Interviewer: A lysine projects from a loop beside a strand of our target, a bacterial flavin reductase like domain-containing protein. A nanobody is modelled against that site.

The target: MRKNFGPKSWLYPMPVLIIATYNEDKTADAMNAAWGAISQSNHISICVSAGHKTTQNILARKAFTVSMADAAHVVACDYVGVVSGNNEPNKMEKAGFHTTPSEFVDAPVIDELPMTLDCRLVSYDEETGRLVGEIVNVSAKEEVLSENGKIDPQKWQPITFDPVNSTYLVLGEKVGNAFKDGMTLK

The starting nanobody: QVQLAETGGGLVQPGGARTLSCAASESVSSFRVLGWYRQAPGKPRELVAEIKSDGSIKYGDSLKGRFTISRDNAANTVNLQMNNLAPEDTALYYCNALLERSGAIYAYWGQGTQVTVSS

A model of the two together, with the target as the first chain:
């Protein structure tokens, strides 16, 4: 038997994206977004409201970074999503976030978050809130790399958003090999 | 689809001058923002100058007033006059535009034109 819930914006898994930008005075700001995905080769799409400070900063500087939230920083990552930099000028300090300028775009990289996308603005749709960025670089701290230099999510526990229960969950164990396991049915 | 085409790059002696020009496939008066960025190897792409639809202009912090941006509606170009060029100005220079259309803002970039300053 199947239960119907009506129209809901529910999807599993959902990302927890930390978007960092520079304000006009070159101070850093960050927000938390879950409505995002890779939408074409080296492009990311994220829903951000037209009135959000992050949207204003991106339109001014045509740049932003996206970092993946993790279990070690869940409180900080949630905090930047529940307060506005307009209302809390010490937001980044209270989150315990430090930043370094990106080598690729005019945007800050959050030092505490181990994997970051450096993005240039492609477009923003004011009616839908759809932001599209081009990923010009991906970086990761050495502590989250396997011995052969690949990013290993088992080393840093990136988190996913549970929109049904309003919680954060870690990724589980490897359960298969993409592009290979399906070949067993040929 | 908006296209931006840069011209005017090349080899320049230190202390020299050069004008870069960007031709747009749409009227330059229709863009929300038009500008120039540059990227040296191993460095981020940085703002050189931009001009907004209201005529206001912003320059990059490192340029010491040596560069001037202008919009030429008759030629349908946005131009960058560069004076007293130095080796640190060597970079790939990109034309950039923001176009507002049908409720969306689109960013466009040219392919870039190389400016090389050497003695």
């Amino acid at each position: 038997m199947r239960k119907n819930f009506g129209p809901k914006s529910w999807l599993y898994p959902m990302p927890v994206l930390i978007i960092a930008t520079y304000n006009e005075d070159k101070t850093a700001d960050a927000m938390n977004a879950a409505w995002g995905a890779i939408s074409q080769s080296n492009h990311i799409s994220i829903c951000v409201s037209a009135g959000h400070k992050t949207t204003q900063n991106i339109l001014a500087r045509k740049a932003f970074t996206v970092s993946m939230a993790d279990a070690a920083h869940v409180v900080a990552c949630d905090y930047v999503g529940v307060v506005s930099g307009n209302n809390e000028p010490n937001k980044m300090e209270k989150a315990g976030f430090h930043t370094t300028p990106s080598e690729f775009v005019d945007a800050p990289v959050i030092d505490e978050l181990p994997m970051t996308l450096d993005c240039r603005l492609v477009s923003y749709d004011e009616e839908t809130g759809r932001l599209v960025g081009e990923i010009v670089n991906v970086s990761a701290k050495e502590e989250v790399l396997s011995e052969n230099g690949k990013i290993d999510p088992q080393k840093w526990q990136p988190i996913t958003f549970d929109p049904v229960n309003s919680t954060y969950l870690v990724l589980g164990e490897k359960v298969g090999n993409a592009f290979k396991d399906g070949m067993t049915l040929k | 689809q908006v296209q931006l085409a840069e011209t005017g790059g090349g080899l320049v002696q230190p202390g020299g001058a050069r004008t870069l020009s960007c031709a747009a496939s749409e009227s330059v008066s229709s863009f929300r923002v038009l500008g120039w960025y540059r990227q040296a190897p191993g460095k981020p792409r940085e703002l050189v100058a931009e001009i907004k639809s209201d005529g206001s202009i912003k320059y990059g912090d490192s340029l010491k007033g040596r560069f001037t941006i202008s919009r030429d509606n008759a030629a349908n170009t946005v131009n960058l006059q560069m004076n007293n060029l130095a080796p640190e100005d060597t970079a790939l220079y990109y034309c950039n535009a923001l176009l507002e259309r049908s409720g969306a803002i689109y960013a466009y970039w040219g392919q870039g034109t190389q400016v090389t300053v050497s003695s």

What holds them together?

Designer: Every structure and outcome here is a computed prediction, with nothing measured. Numbering runs sequentially along each chain. The lysine, target K62, forms a salt bridge with binder E50. The binder's CDR3 follows the strand, its residues 107, 105 and 103 making backbone hydrogen bonds to target V122, Y124 and E126.

Interviewer: What does R32P do in the binder's CDR1?

Designer: It is predicted to destabilize the complex. R32 only grazes target E126, and the variant has no reliable placement. Proline removes a positive charge and constrains the backbone; either might matter.

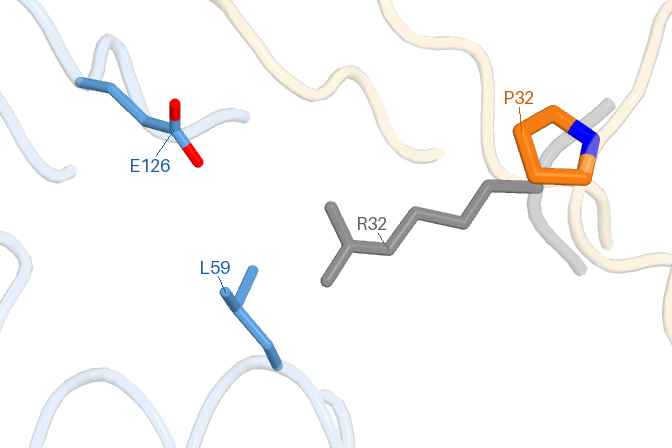
R32P near target L59 and E126, with the old side chain gray, the new one orange and target residues blue. Each close-up shows one of several predicted models, with close polar atoms joined by dashes; the text follows the consensus of the predictions, so the two can differ.

Interviewer: And N96G with G103Q, both in CDR3?

Designer: The pair scores below the parent, our best design so far. N96 brushes target K62, and G103 bonds to E126's backbone. With the variant's position uncertain, neither change can be singled out.

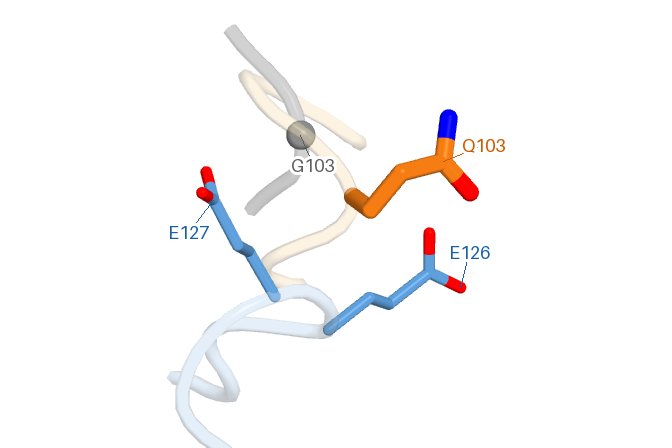
G103Q overlaid on the parent's pose, near target E126 and E127.

Interviewer: What about I105K, further along CDR3?

Designer: The modelled interaction gets weaker. I105 rests against target L59, and no clear arrangement emerges with lysine. A charged side chain probably suits that nonpolar neighbour poorly.

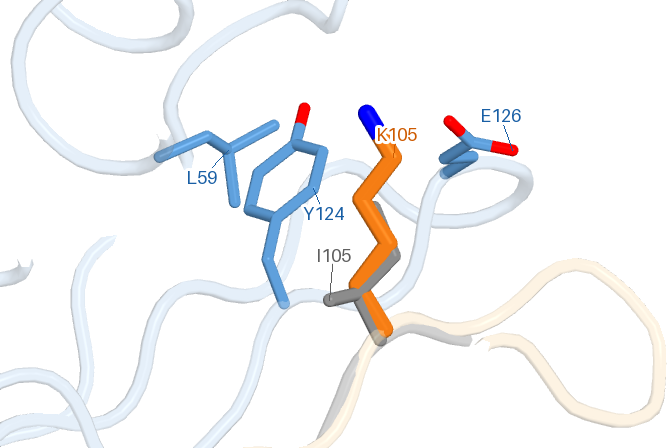
I105K overlaid on the parent's pose, near target L59, Y124 and E126.

Interviewer: V33D in CDR1, with A104F in CDR3?

Designer: That is predicted to be harmful. V33 skims target K62, while A104 lies against D125. The variant adds charge and bulk but finds no dependable fit, leaving the cause open.

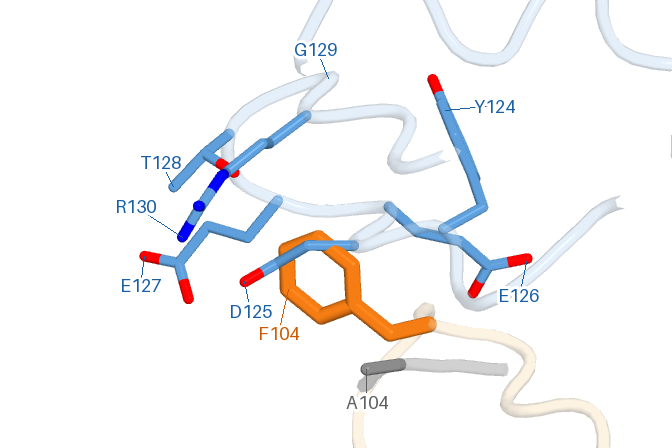
A104F overlaid on the parent's pose, near target Y124, D125 and E126.

Interviewer: How does G103Y fare?

Designer: It scores below the parent. Glycine's backbone bond to target E126 can't be confirmed with tyrosine, since the binder's placement becomes uncertain. A large ring may be hard to accommodate here.

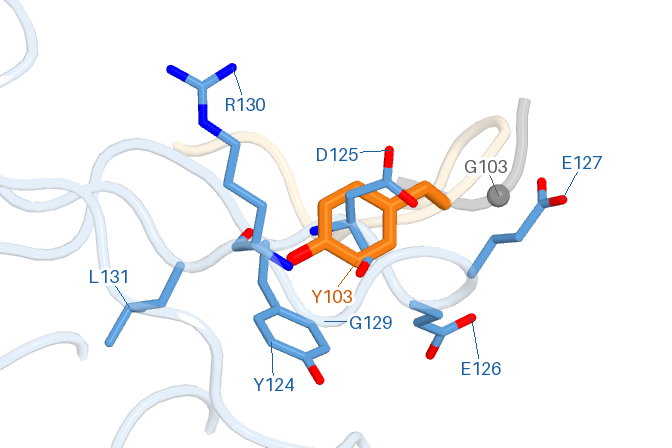
G103Y overlaid on the parent's pose, near target D125, E126 and E127.

Interviewer: And A104I with A107N, both in CDR3?

Designer: They are predicted to stabilize the complex greatly, making this the new parent. I104 keeps the contact with target D125. N107 retains the backbone bond to V122, reaches K62 and adds a hydrogen bond to L121's backbone, a job alanine's methyl cannot do. Elsewhere, binder R32 and K58 gain salt bridges to target E126 and E24 respectively, and I105 meets E126. The two changes share the credit.

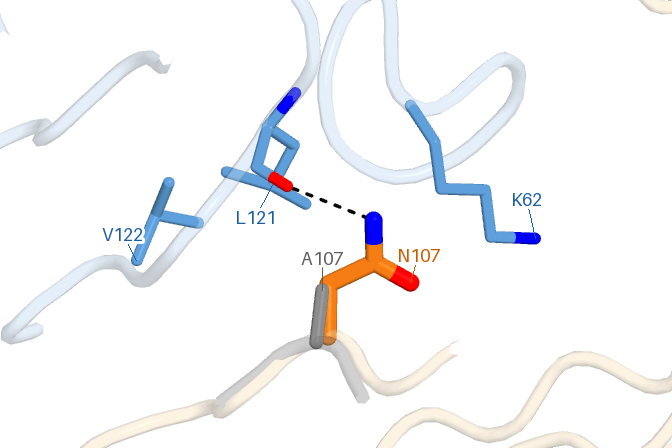
A107N with target K62, L121 and V122.

Interviewer: What of N96G, I104L and Y106F?

Designer: The modelled interaction gets much weaker. In the parent, these residues lie by target K62, D125 and S123 respectively. The variant has no trustworthy placement, so contacts don't explain the loss.

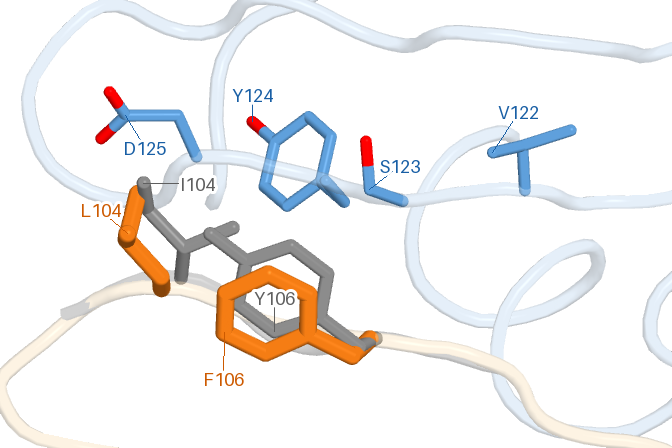
I104L and Y106F overlaid on the parent's pose, near target S123, Y124 and D125.

Interviewer: I104L with I105L?

Designer: This scores far below the parent. The isoleucines cover target D125, L59 and E126, and the leucine version settles nowhere convincing. Isoleucine branches close to the backbone and favors extended strands, which may matter here.

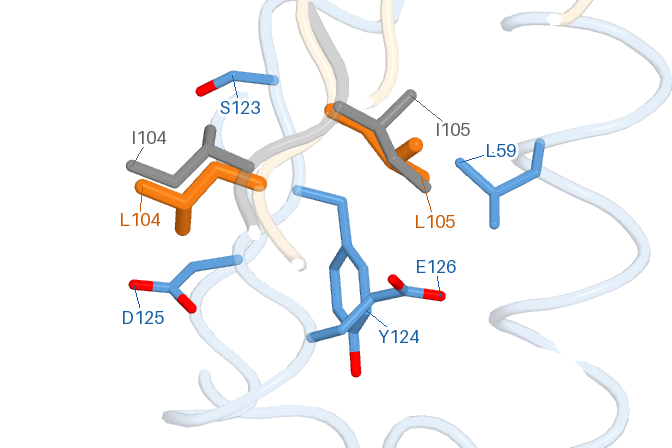
I104L and I105L overlaid on the parent's pose, near target L59, D125 and E126.

Interviewer: Take K58R in CDR2, with G103D and I105T.

Designer: They are predicted to be very harmful, and the resulting arrangement is uncertain. Arginine keeps the charge K58 offers target E24. However, aspartate brings negative charge toward acidic E126, and threonine offers L59 less nonpolar surface. Any of the three could contribute.

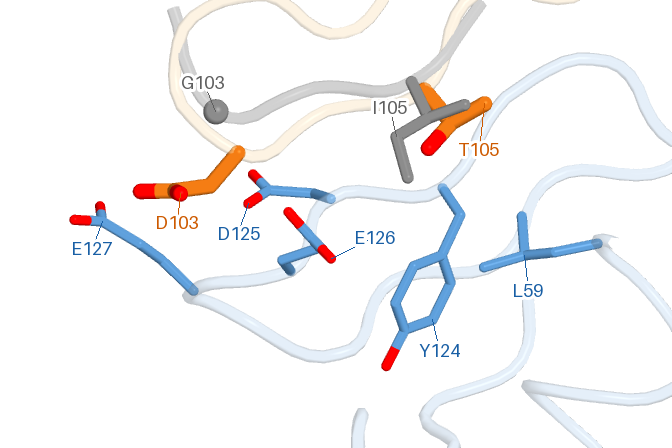
G103D and I105T overlaid on the parent's pose, near target L59, D125 and E126.

Interviewer: How about G103S?

Designer: It is predicted to destabilize this complex severely. Serine is small and could in principle keep the backbone bond to target E126, yet the variant can't be placed reliably. The contacts offer no explanation.

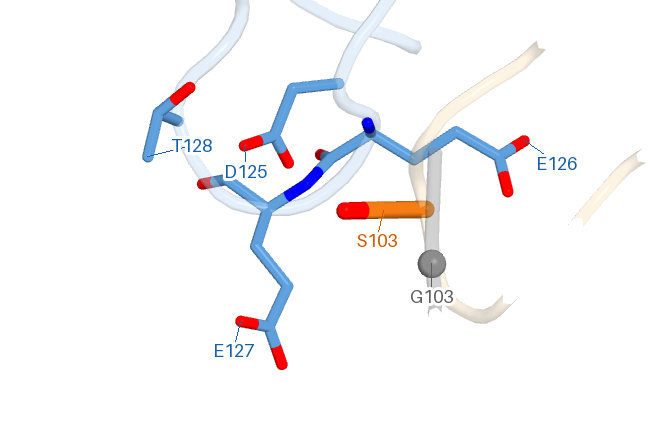
G103S overlaid on the parent's pose, near target D125, E126 and E127.

Interviewer: And E100K, in CDR3?

Designer: The modelled interaction gets stronger, and the change carries forward. E100 holds a negative charge close to target E126, whereas lysine forms a salt bridge with it. Turning repulsion into attraction is the likely reason.

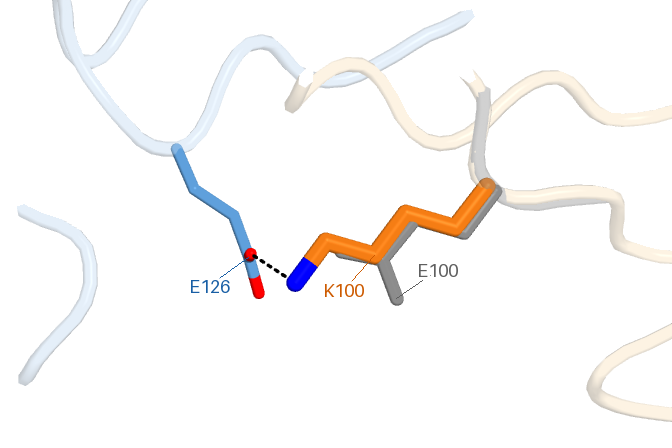
E100K with target E126.

Interviewer: What happens with E50T in CDR2, plus Y106R and N107Y?

Designer: The variant scores far below the parent and has no clear placement. Threonine cannot make E50's salt bridge to target K62, arginine replaces the ring against S123, and tyrosine lacks N107's compact amide beside L121. Their effects can't be separated.

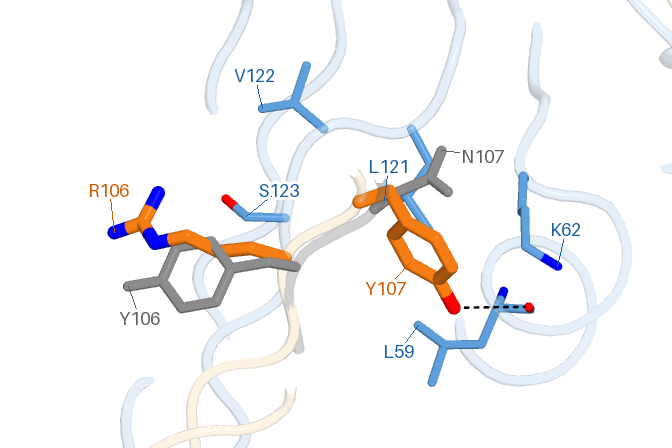
N107Y and Y106R overlaid on the parent's pose, near target K62, L121 and S123.

Interviewer: L98Y with Y106F, both in CDR3?

Designer: That pair is predicted to be very harmful. Y98 keeps leucine's contact with target K62, reaches L59 and L121, and hydrogen-bonds to L59's backbone. F106 still touches S123. These contacts don't explain the drop, so added contact is no guarantee of improvement.

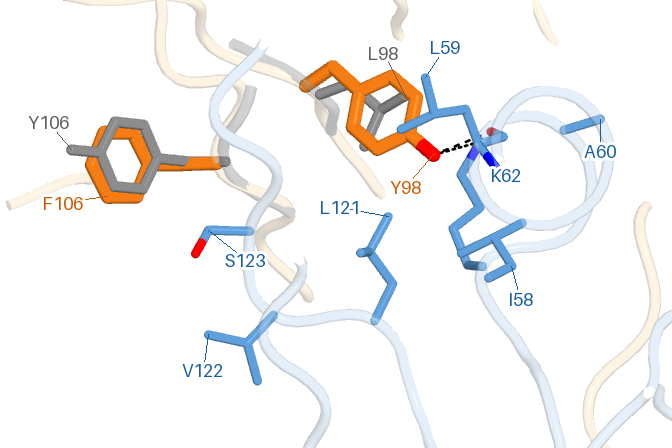
L98Y and Y106F with target L59, K62, L121 and S123.

Interviewer: R32G, N96T and N107D?

Designer: The modelled interaction gets far weaker. Target K62 gains a hydrogen bond from T96 and a salt bridge from D107. But G32 loses the bridge to E126, and D107 loses the bond to L121's backbone, plausibly because aspartate lacks asparagine's hydrogen-bond donor. Those losses may outweigh the gains.

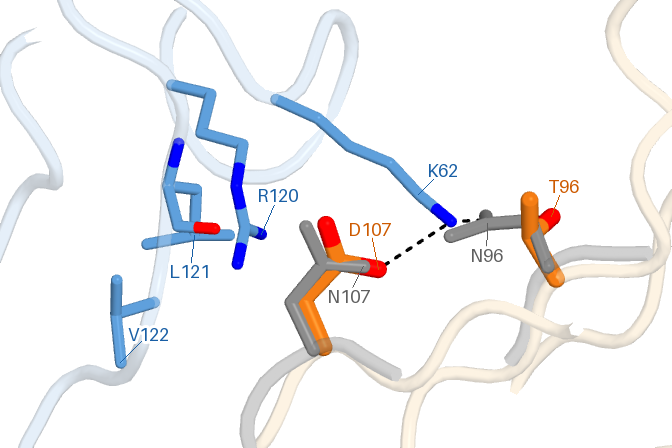
N107D and N96T with target K62, L121 and V122.

Interviewer: What does N107W do?

Designer: It is predicted to destabilize the complex sharply. Asparagine nestles against target K62, L121 and V122, while the tryptophan variant has no dependable fit. Its double ring is probably too large, and it gives up the amide that bonds to L121.

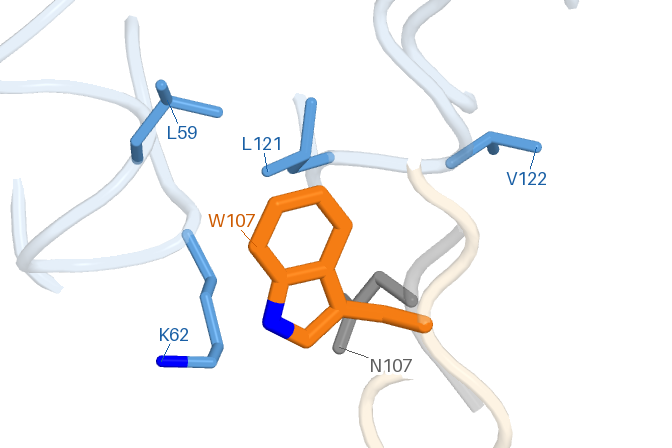
N107W overlaid on the parent's pose, near target K62, L121 and V122.

Interviewer: And E50Q with I105F?

Designer: They score below the parent. Neutral Q50 gives up the salt bridge and only grazes target K62. F105 keeps isoleucine's contacts and leans on Y124 too, but binder R32 loses its bridge to E126, and Y106 loses contact with S123. The missing charge pairs are a plausible cause.

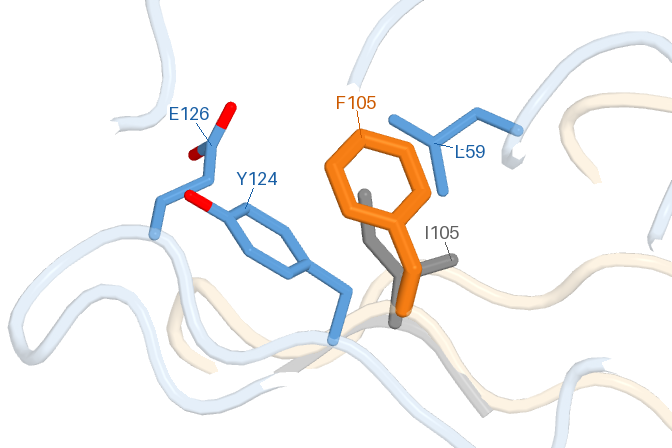
I105F with target L59, Y124 and E126.

Interviewer: What about L34I in CDR1, with G103S and Y106R?

Designer: Together they are predicted to be helpful, and all carry forward. S103 keeps the backbone bond to target E126, adds a hydrogen bond to D125 and touches E127. R106 only brushes V122 and S123, and position 34 makes no lasting target contact before or after. Serine's hydroxyl suits this acidic stretch, but G103S alone scores far below its earlier parent, which lacks K100. Its effect apparently depends on context, and no single change gets the credit.

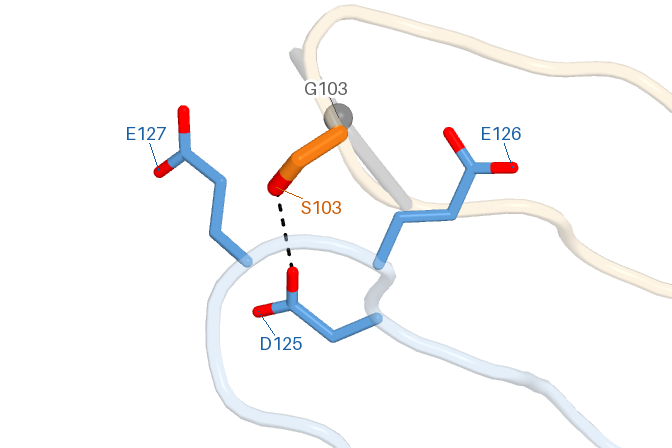
G103S with target D125, E126 and E127.

Interviewer: Which design is best overall?

Designer: That variant, which scores far above the start and has a confidently predicted interface. It carries L34I, E100K, G103S, A104I, Y106R and A107N.

Its sequence: QVQLAETGGGLVQPGGARTLSCAASESVSSFRVIGWYRQAPGKPRELVAEIKSDGSIKYGDSLKGRFTISRDNAANTVNLQMNNLAPEDTALYYCNALLKRSSIIRNYWGQGTQVTVSS

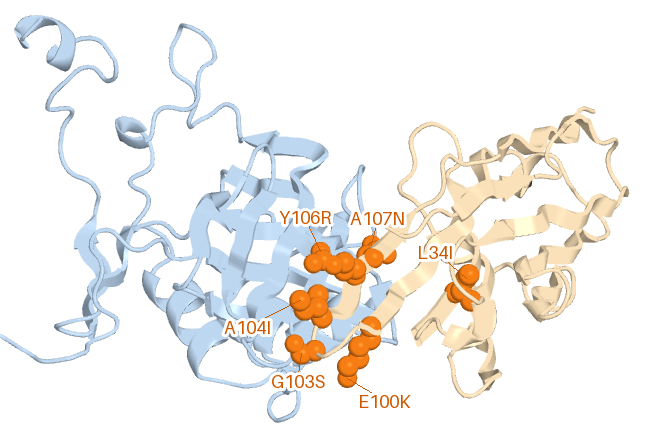
The final complex, with the target pale blue, the binder pale orange and side chains that differ from the start as orange spheres.

Interviewer: So what does this target want from a binder?

Designer: The predictions favor a CDR3 paired backbone to backbone with target V122, Y124 and E126. Along it, they favor isoleucines at binder 104 and 105, against target D125 and L59, and asparagine at 107, bonding to L121. Position 103 takes glycine or, in the right company, serine.

They also favor complementary charges: binder R32 and K100 for target E126, and binder E50 for target K62, supported by the binder's Y37 and L98. In the framework, P44 rests on target E103 to V105, and W109 on R120.

They argue against an acid at binder 100, proline at 32, lysine at 105, and bulky rings at 103 or 107. Removing E50's charge and swapping the isoleucines for leucines also look unfavorable, though that evidence comes only from combined changes.